The target is small ribosomal subunit protein bS6 from a Clostridiaceae bacterium.

Target sequence: MVMNKYETMYIISPTVDDEQGKALVEKFNNLISEHGELEKVEEWGRKKLAYEVQDQKEGYYVLLYFSANPEFPAELERNFKINENILKYLILNKED

Starting nanobody, numbered sequentially along the chain: EVQLVESGGGLVQAGGSLRLSCVASGIILSKTAMAWYRQPPGNERDWVATILLTGINYADSVKGRFTVSRDNAKNTLYLQMNSLEPEDTATYYCWDFTLDIWGQGTLVTVSS

The two are predicted to dock like this:
């Protein structure tokens, strides 16, 4: 089975409290670990990501690095889309 | 205030090359995901490429011909376009994922 490397960022709704946010992070970490290898998790936290001032969006920002078969990203995307607490996400194939 | 400003568009012959720039102010490009999109005349805006911290993905139609890069010192995102085809004619936009902000666009015309 060919394993590809992926880089993913997702944003959890700012209305989610810290305990709920941690549980959500663990949910996706577990989902990835069931289908591949979770290589690194960077929780960027509740902040205005990548920005210094003004007109910034807030949320809980999580960056993931993982390896999985090429069919898994579609499953991960489906799980992001159905979760009302996930505001935005990106999944990139690092080999592409 | 956050702004994205594209430049580098122009008229180029098929087979030629062009480098587009997207200069950002009010954001740090190395700490966000960015993308290039294009809108051909009379058509919808199409995805071209996305870059996160280390990952870059390209639309199938541009793979091997277009390259995205960043210059962190200049806070600038680049799109190097090689082997241009008339079908690449479009207004090119840069876009920021976290703020959902677009630039004004730069026109690229590829003549045969």
């Amino acid at each position: 089975m060919v394993m590809n490397k992926y880089e993913t960022m997702y944003i959890i709704s700012p209305t989610v409290d810290d305990e709920q946010g941690k549980a959500l992070v663990e949910k996706f970490n577990n989902l990835i670990s069931e289908h591949g290898e979770l290589e690194k998790v960077e929780e960027w936290g509740r902040k205005k990501l990548a920005y210094e001032v003004q007109d910034q969006k807030e949320g809980y920002y999580v960056l993931l690095y993982f390896s999985a078969n090429p069919e898994f990203p579609a499953e991960l995307e489906r799980n992001f889309k159905i979760n009302e607490n996930i505001l935005k996400y990106l999944i990139l194939n690092k080999e592409d | 205030e956050v702004q994205l400003v594209e430049s580098g568009g122009g008229l180029v012959q098929a087979g030629g090359s062009l480098r587009l720039s997207c200069v950002a102010s009010g954001i740090i490009l190395s700490k966000t995901a960015m993308a290039w999109y294009r809108q051909p005349p009379g058509n919808e805006r199409d995805w071209v490429a996305t870059i996160l911290l280390t990952g870059i993905n390209y639309a199938d139609s541009v793979k091997g011909r277009f390259t995205v890069s960043r210059d962190n010192a200049k806070n600038t995102l680049y799109l190097q376009m090689n082997s241009l085809e008339p079908e690449d004619t479009a207004t090119y936009y840069c876009w920021d994922f976290t703020l959902d902000i677009w630039g004004q666009g730069t026109l690229v015309t590829v003549s045969s």

All structures were computed, and calculation rather than experiment decided whether a replacement made binding stronger, weaker or no different.

## Mutant 1: Thr98

Changing threonine 98 to isoleucine in the binder's CDR3 loop was predicted to strengthen binding. Threonine had rested against the target's Tyr61. Isoleucine kept that contact, reached target Leu49 and formed a backbone hydrogen bond to target Lys88. A larger, nonpolar side chain probably suited the leucine and the aromatic ring better. This mutant became the parent, the design on which further replacements were made.

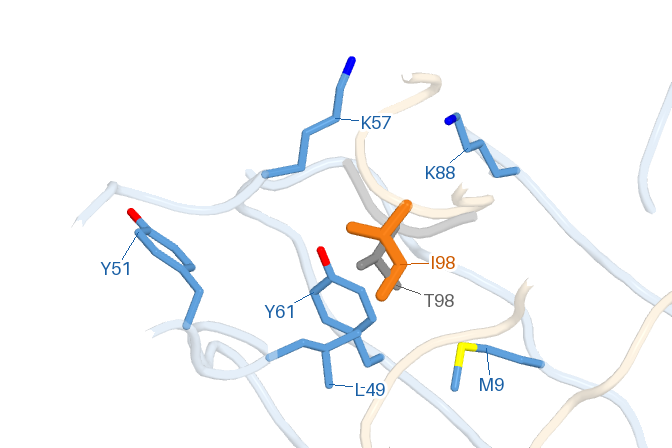
Threonine 98 (gray) to isoleucine (orange), with target residues including Leu49, Tyr61 and Lys88 in blue. Throughout, dashed lines are the polar contacts of just the one model drawn; a bond that most other predictions lack is treated as absent in the text.

## Mutant 2: Leu52

In CDR2, leucine 52 to proline was predicted to weaken binding severely. Leucine had lain against Glu7, Met9 and Leu92 on the target's strands, and the mutant could not be placed reliably on the target. Proline has less reach and restricts the backbone, so it may have both removed packing and distorted the loop. The parent kept its leucine.

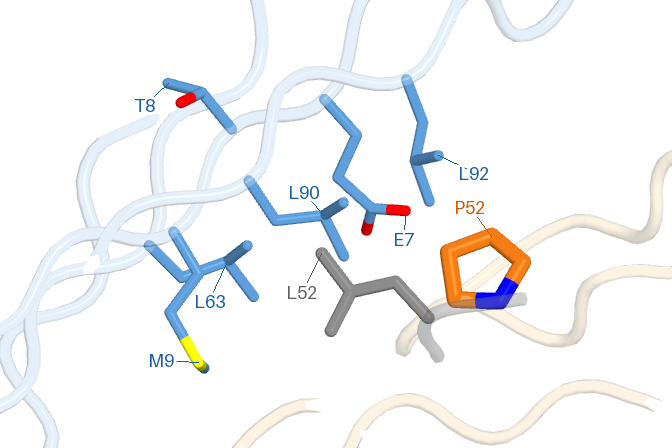
Leucine 52 to proline, near the target's Glu7, Met9 and Leu92.

## Mutant 3: Lys31

The CDR1 replacement of lysine 31 to isoleucine was predicted to diminish binding and was dropped. Lysine had only grazed the target's Trp44 and Leu49, and isoleucine found no lasting partner. Elsewhere, binder Leu52 and Ile98 gained contacts with target Thr8 and Met9, respectively, but binder Leu53 lost its backbone hydrogen bond to target Glu7. That indirect loss may have outweighed the extra packing.

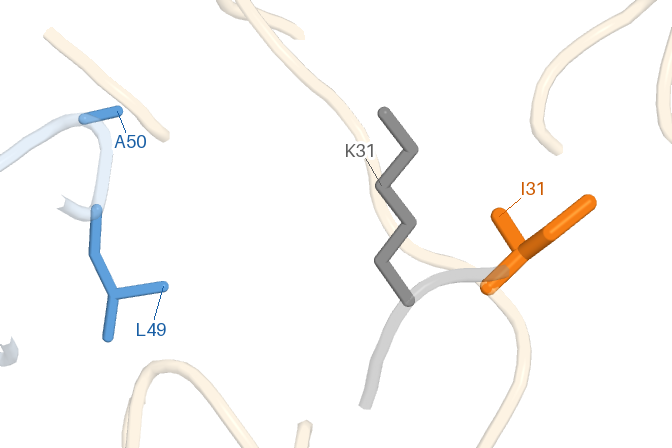
Lysine 31 to isoleucine, with the target's Leu49 and Ala50.

## Mutant 4: Ile27, Phe97 and Ile98

Together, isoleucine 27 to serine, phenylalanine 97 to leucine and isoleucine 98 to glycine were predicted to weaken binding greatly. Ile27 in CDR1 had hardly met the target. In CDR3, however, Phe97 had covered target Lys88, Tyr89 and Leu90, while Ile98 had leaned on target Leu49 and Tyr61. No convincing complex emerged, and the parent stood. Shrinking two neighboring hydrophobic side chains was a plausible cause, though the three effects could not be separated.

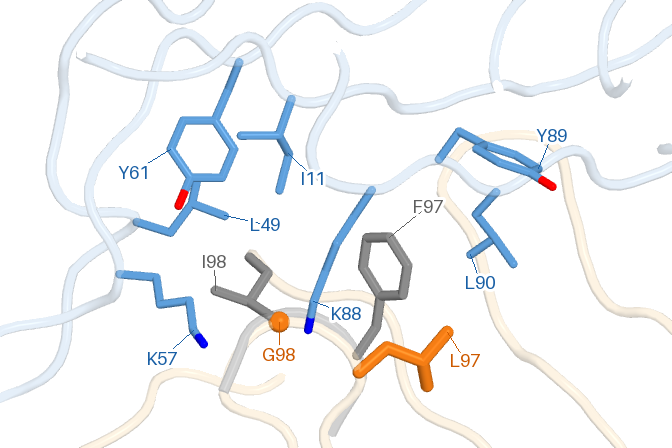
Phenylalanine 97 to leucine and isoleucine 98 to glycine, overlaid on the parent's pose near target Tyr61, Lys88, Tyr89 and Leu90.

## Mutant 5: Leu52

Leucine 52 to methionine was predicted to boost binding. Methionine retained leucine's contacts with the target's Glu7, Met9 and Leu92 and added Thr8 and Leu90. Nearby, binder Thr54 settled against target Tyr65. Being longer and unbranched, methionine could probably spread further across these strands while remaining nonpolar. This mutant became the new parent.

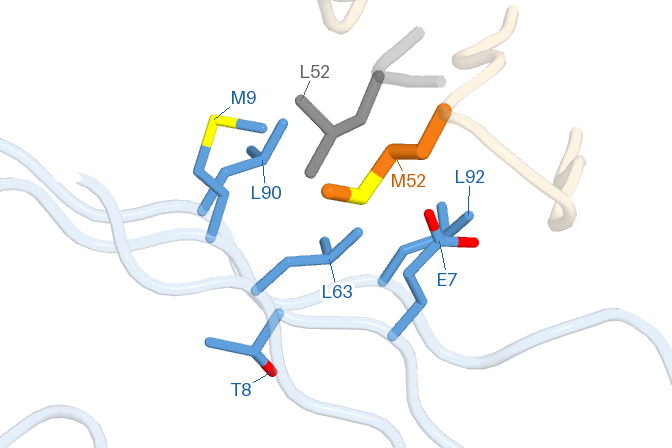
Leucine 52 to methionine, among the target's Glu7, Thr8, Met9, Leu90 and Leu92.

## Mutant 6: Ile56

Predicted binding was essentially unchanged by isoleucine 56 to threonine in CDR2. Isoleucine had shared a backbone-to-backbone hydrogen bond with target Glu95, whereas threonine only skimmed the target from Leu92 to Glu95. Binder Ile98 also picked up target Met9. Since the original bond involved only main-chain atoms, the side chain may have mattered little. The parent stayed as it was.

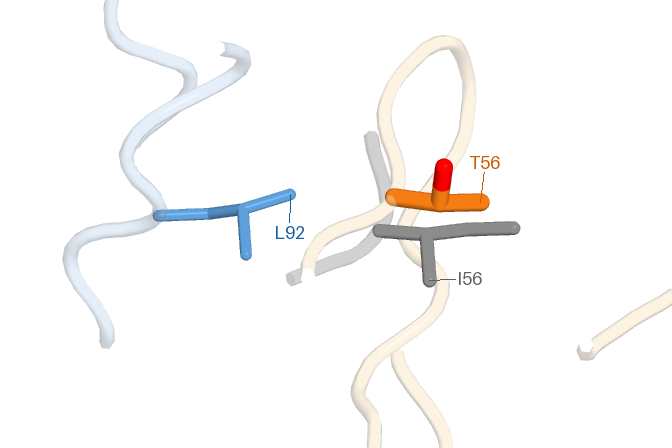
Isoleucine 56 to threonine, beside the target's Leu92.

## Mutant 7: Leu53

Shortening leucine 53 to valine was predicted to preserve binding. Both versions of this CDR2 residue touched the target's Trp44 and Leu63 and hydrogen-bonded to its Glu7 through the backbone. The smaller hydrophobic side chain was apparently enough for this patch, but it offered no advantage and was not kept.

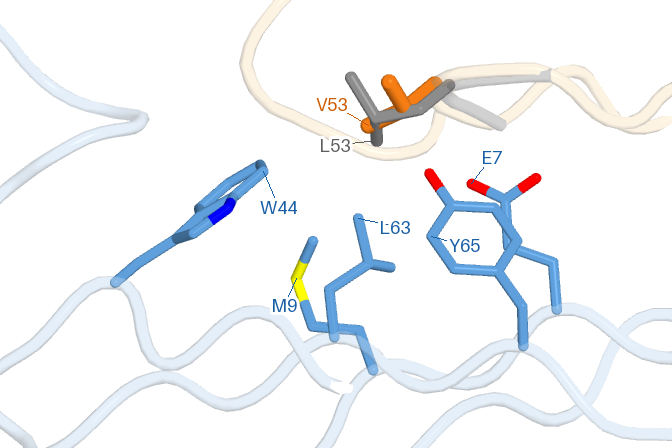
Leucine 53 to valine, with the target's Glu7, Trp44 and Leu63.

## Mutant 8: Thr50, Phe97 and Leu99

Combining threonine 50 to asparagine, phenylalanine 97 to tyrosine and leucine 99 to alanine was predicted to diminish binding sharply. In the parent, Thr50 of CDR2 had touched target Leu92. In CDR3, Phe97 had met the target's Met9 and Lys88 through Leu90, and Leu99 its Leu49 and Val53. The mutant had no trustworthy bound arrangement and was discarded. Adding polarity and removing bulk may have suited these largely nonpolar partners poorly, but no single replacement could be blamed.

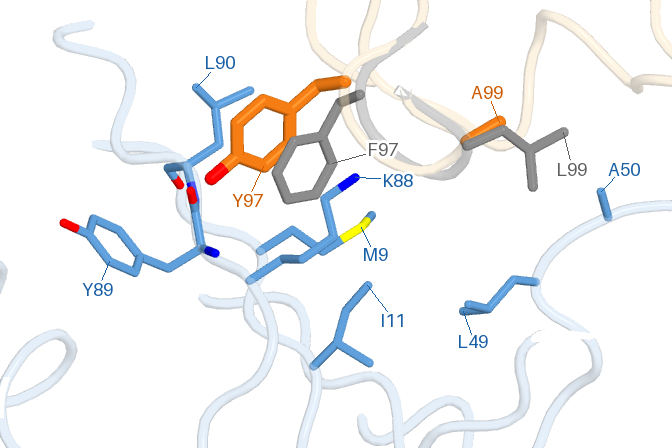
Phenylalanine 97 to tyrosine and leucine 99 to alanine, superimposed on the parent's pose near target Met9, Leu49, Tyr89 and Leu90.

## Mutant 9: Ala33, Ile56 and Phe97

A mutant carrying alanine 33 to proline, isoleucine 56 to threonine and phenylalanine 97 to tryptophan was predicted to strengthen binding. In CDR1, alanine had scarcely reached target Leu90, while proline sat against both it and Met9. Tryptophan kept all of phenylalanine's contacts, including the backbone hydrogen bond to target Lys88, and extended to target Ile11. Thr56 maintained the backbone bond with target Glu95, and binder Leu99 gained a contact with target Gln56.

The threonine had been neutral alone, so fuller coverage of the hydrophobic strands by proline, tryptophan or both was the likelier explanation. All three replacements passed into the new parent.

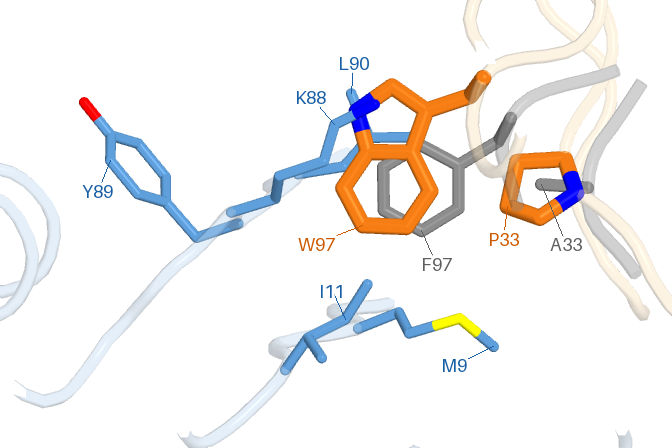
Phenylalanine 97 to tryptophan and alanine 33 to proline, with the target's Met9, Ile11, Lys88, Tyr89 and Leu90.

## Mutant 10: Thr54

Threonine 54 to lysine in CDR2 was predicted to leave binding about the same. Threonine's side-chain hydrogen bonds to target Glu7 and Lys94 disappeared, and the new positive charge lay close to target Lys40. The backbone bond to Glu7 and the contact with target Tyr65 survived, which may explain why an unpromising charge was tolerated. Binder Ile27 and Leu99 also gained target Tyr51, while Leu99 left target Gln56. The parent retained threonine.

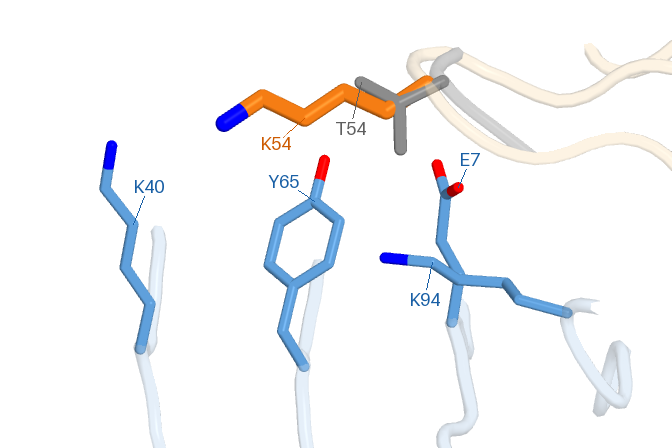
Threonine 54 to lysine, near the target's Glu7, Lys40, Tyr65 and Lys94.

## Mutant 11: Leu53, Thr54 and Gly55

Three adjacent CDR2 replacements, leucine 53 to valine, threonine 54 to lysine and glycine 55 to alanine, were predicted to weaken binding. All three positions kept their backbone bonds to target Glu7, and alanine added packing against the target's Glu7, Leu92 and Lys94. However, Thr54's side-chain bonds were gone, binder Thr56 lost its bond with target Glu95, and binder Leu99 lost target Gln56.

The valine and lysine had each been tolerated separately. That suggested the loop needed glycine's small size or flexibility, although a combined effect remained possible. None was carried forward.

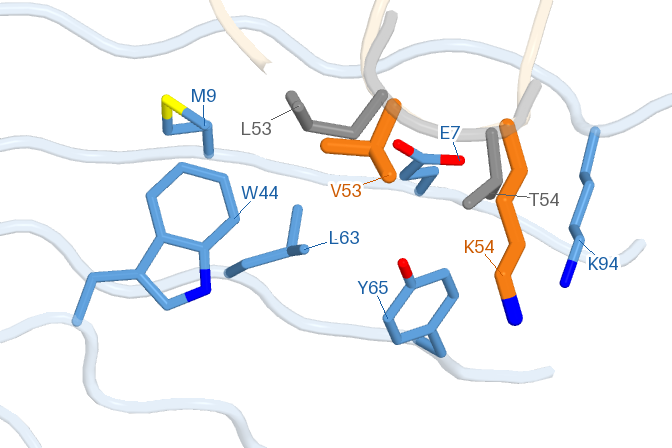
Leucine 53 to valine and threonine 54 to lysine, with the target's Glu7, Trp44, Leu63 and Tyr65.

## Mutant 12: Lys31

Binding was predicted to diminish with lysine 31 to glycine. In this parent, lysine rested on target Trp44, whereas glycine merely brushed Trp44 and Met9. Binder Leu53 lost its own contact with Trp44, and Leu99 left target Gln56, although binder Ile27 gained target Tyr51. Lysine's long side chain may have helped cover the tryptophan and support the neighboring loop, and it stayed in place.

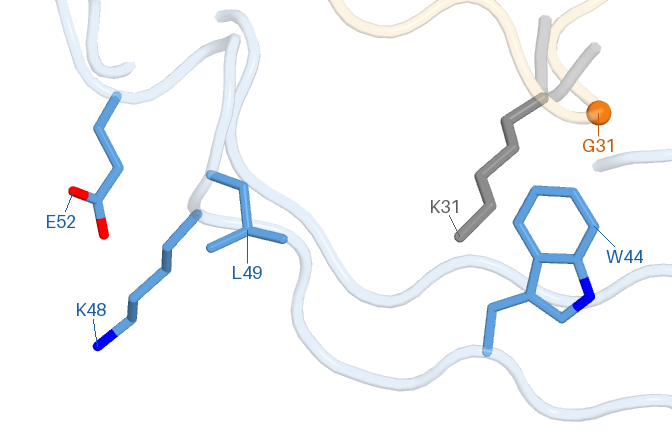
Lysine 31 to glycine, near the target's Trp44, Lys48, Leu49 and Glu52.

## Mutant 13: Thr50

Enlarging threonine 50 to phenylalanine was predicted to weaken binding. The ring reached target Leu90 as well as threonine's partner, Leu92, but binder Met52 lost contact with target Met9. A bulky residue here may have crowded side chains that already fitted well, even though its chemistry matched the two leucines. The replacement was set aside.

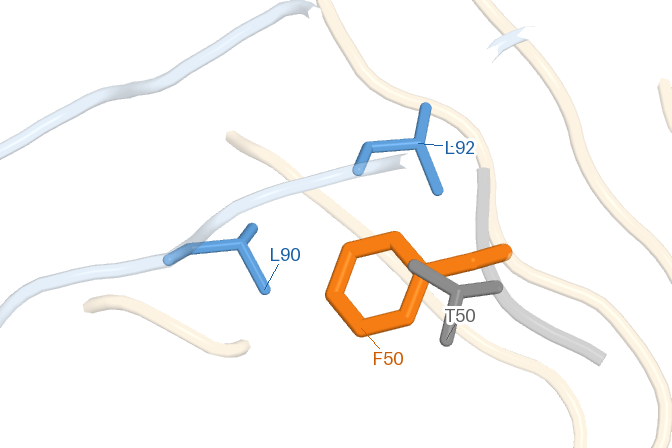
Threonine 50 to phenylalanine, beside the target's Leu90 and Leu92.

## Mutant 14: Met52

Methionine 52 to asparagine was predicted to diminish binding drastically. Methionine had spanned the target's Glu7, Thr8, Met9, Leu90 and Leu92, and the mutant yielded no dependable model of the complex. A short, polar amide probably could neither fill that space nor make up for the water it shed against nonpolar neighbors. Methionine remained.

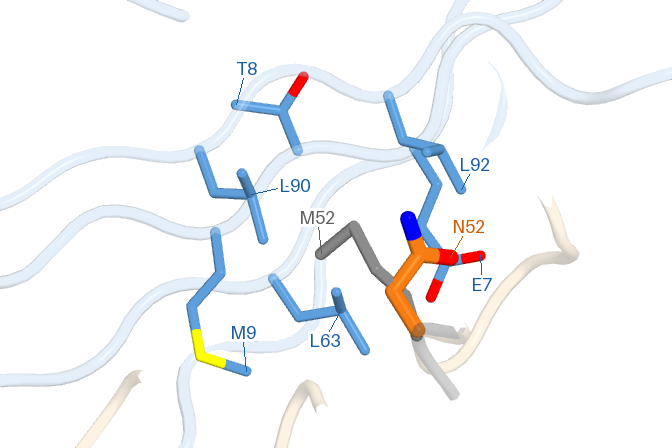
Methionine 52 to asparagine, placed on the parent's pose among target Glu7, Met9, Leu90 and Leu92.

## Mutant 15: Met52, Thr54 and Tyr58

Made together in CDR2, methionine 52 to isoleucine, threonine 54 to isoleucine and tyrosine 58 to lysine were predicted to weaken binding. Tyrosine had only grazed target Glu95, and lysine formed a salt bridge with target Asp96. Against that gain, Ile52 fell short of target Thr8 and Met9, Ile54 lacked threonine's side-chain hydrogen bonds, and binder Leu99 lost target Gln56. Reduced packing at position 52 may have cost more than the salt bridge offered, though this mutant did not isolate it. The parent was unchanged.

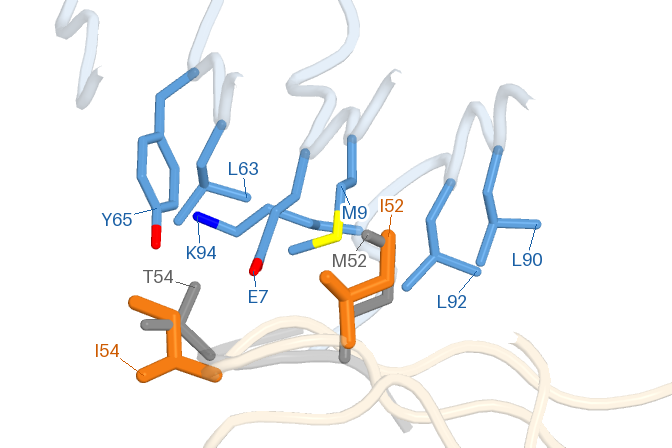
Methionine 52 to isoleucine and threonine 54 to isoleucine, with the target's Glu7, Met9, Tyr65 and Leu92.

## Mutant 16: Thr54

With threonine 54 to valine, binding was predicted to hold steady. Valine has nearly threonine's shape but no hydroxyl. It gave up the side-chain hydrogen bonds to target Glu7 and Lys94 while keeping the backbone bond to Glu7 and the contact with target Tyr65. As with lysine earlier, the result implied that the hydroxyl added little. Valine was not adopted.

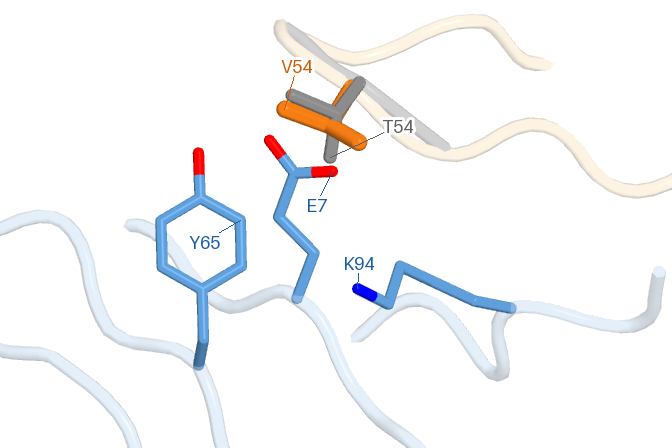
Threonine 54 to valine, near the target's Glu7, Tyr65 and Lys94.

## Mutant 17: Asn57

Asparagine 57 to histidine in CDR2 was predicted to weaken binding greatly. Like asparagine, histidine touched target Leu92 and hydrogen-bonded to the backbone of target Asn93. It even added packing and a hydrogen bond with target Glu95. The only loss, between binder Leu99 and target Gln56, had also occurred in a neutral mutant, so the contacts did not explain this result. The parent kept asparagine.

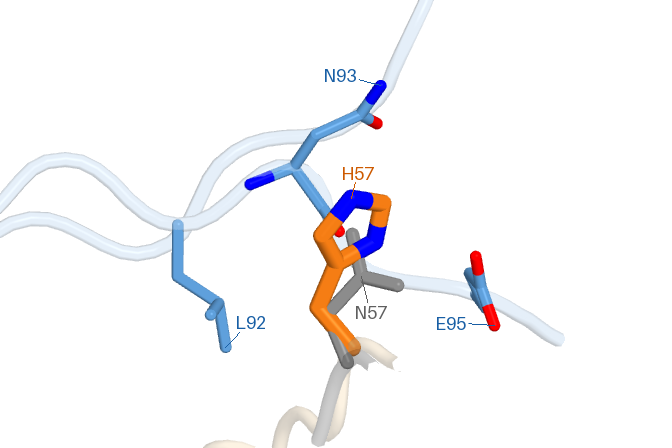
Asparagine 57 to histidine, with the target's Leu92, Asn93 and Glu95.

## Mutant 18: Ile28

In CDR1, isoleucine 28 to leucine was predicted to have no appreciable effect on binding. Isoleucine had touched Glu52 in a target helix, while leucine made no consistent contact. That interaction was probably dispensable, but with nothing gained the parent was retained.

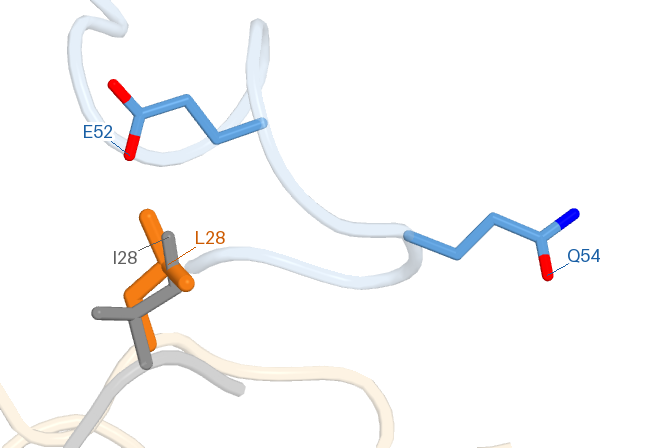
Isoleucine 28 to leucine, near the target's Glu52 and Gln54.

## What this target wants from a binder

The best design was mutant 9, which had a confidently modelled interface and was predicted to bind far more strongly than the starting nanobody. It carried alanine 33 to proline, leucine 52 to methionine, isoleucine 56 to threonine, phenylalanine 97 to tryptophan and threonine 98 to isoleucine.

Final sequence: EVQLVESGGGLVQAGGSLRLSCVASGIILSKTPMAWYRQPPGNERDWVATIMLTGTNYADSVKGRFTVSRDNAKNTLYLQMNSLEPEDTATYYCWDWILDIWGQGTLVTVSS

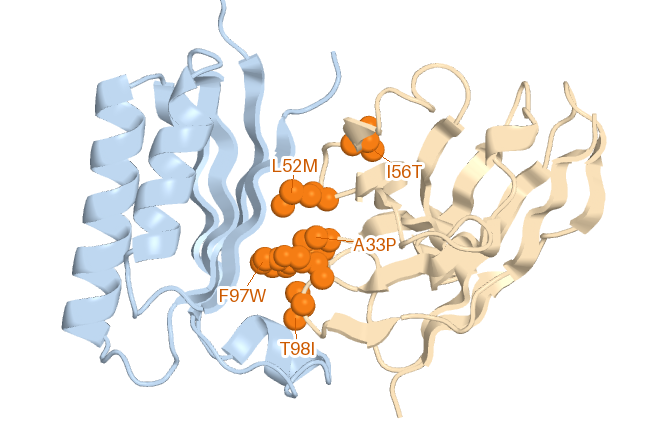
The final complex, with the target in pale blue, the binder in pale orange and side chains that differ from the start as orange spheres.

The predictions favored hydrophobic coverage of the target's strands around Met9, Ile11, Leu90 and Leu92. Long, flexible methionine was the best residue tried at binder position 52. Pro33 and Trp97, introduced together, extended that coverage, and nonpolar Ile98 did better than threonine beside target Tyr61.

They also favored preserving the CDR2 backbone, which bonded to target Glu7 through positions 53 to 55 and to target Glu95 through position 56. Some side chains there could vary: leucine or valine served at 53, threonine, valine or lysine at 54, and isoleucine or threonine at 56. The binder's Lys31, small Thr50, Asn57 and probably Gly55 were best left alone.

The replacements to avoid, by these predictions, were proline or asparagine at 52, histidine at 57, phenylalanine at 50, isoleucine or glycine at 31, and combinations that stripped hydrophobic bulk from CDR3. Extra contacts alone did not ensure stronger predicted binding, and the favored mutants added nonpolar packing while keeping the existing interactions intact.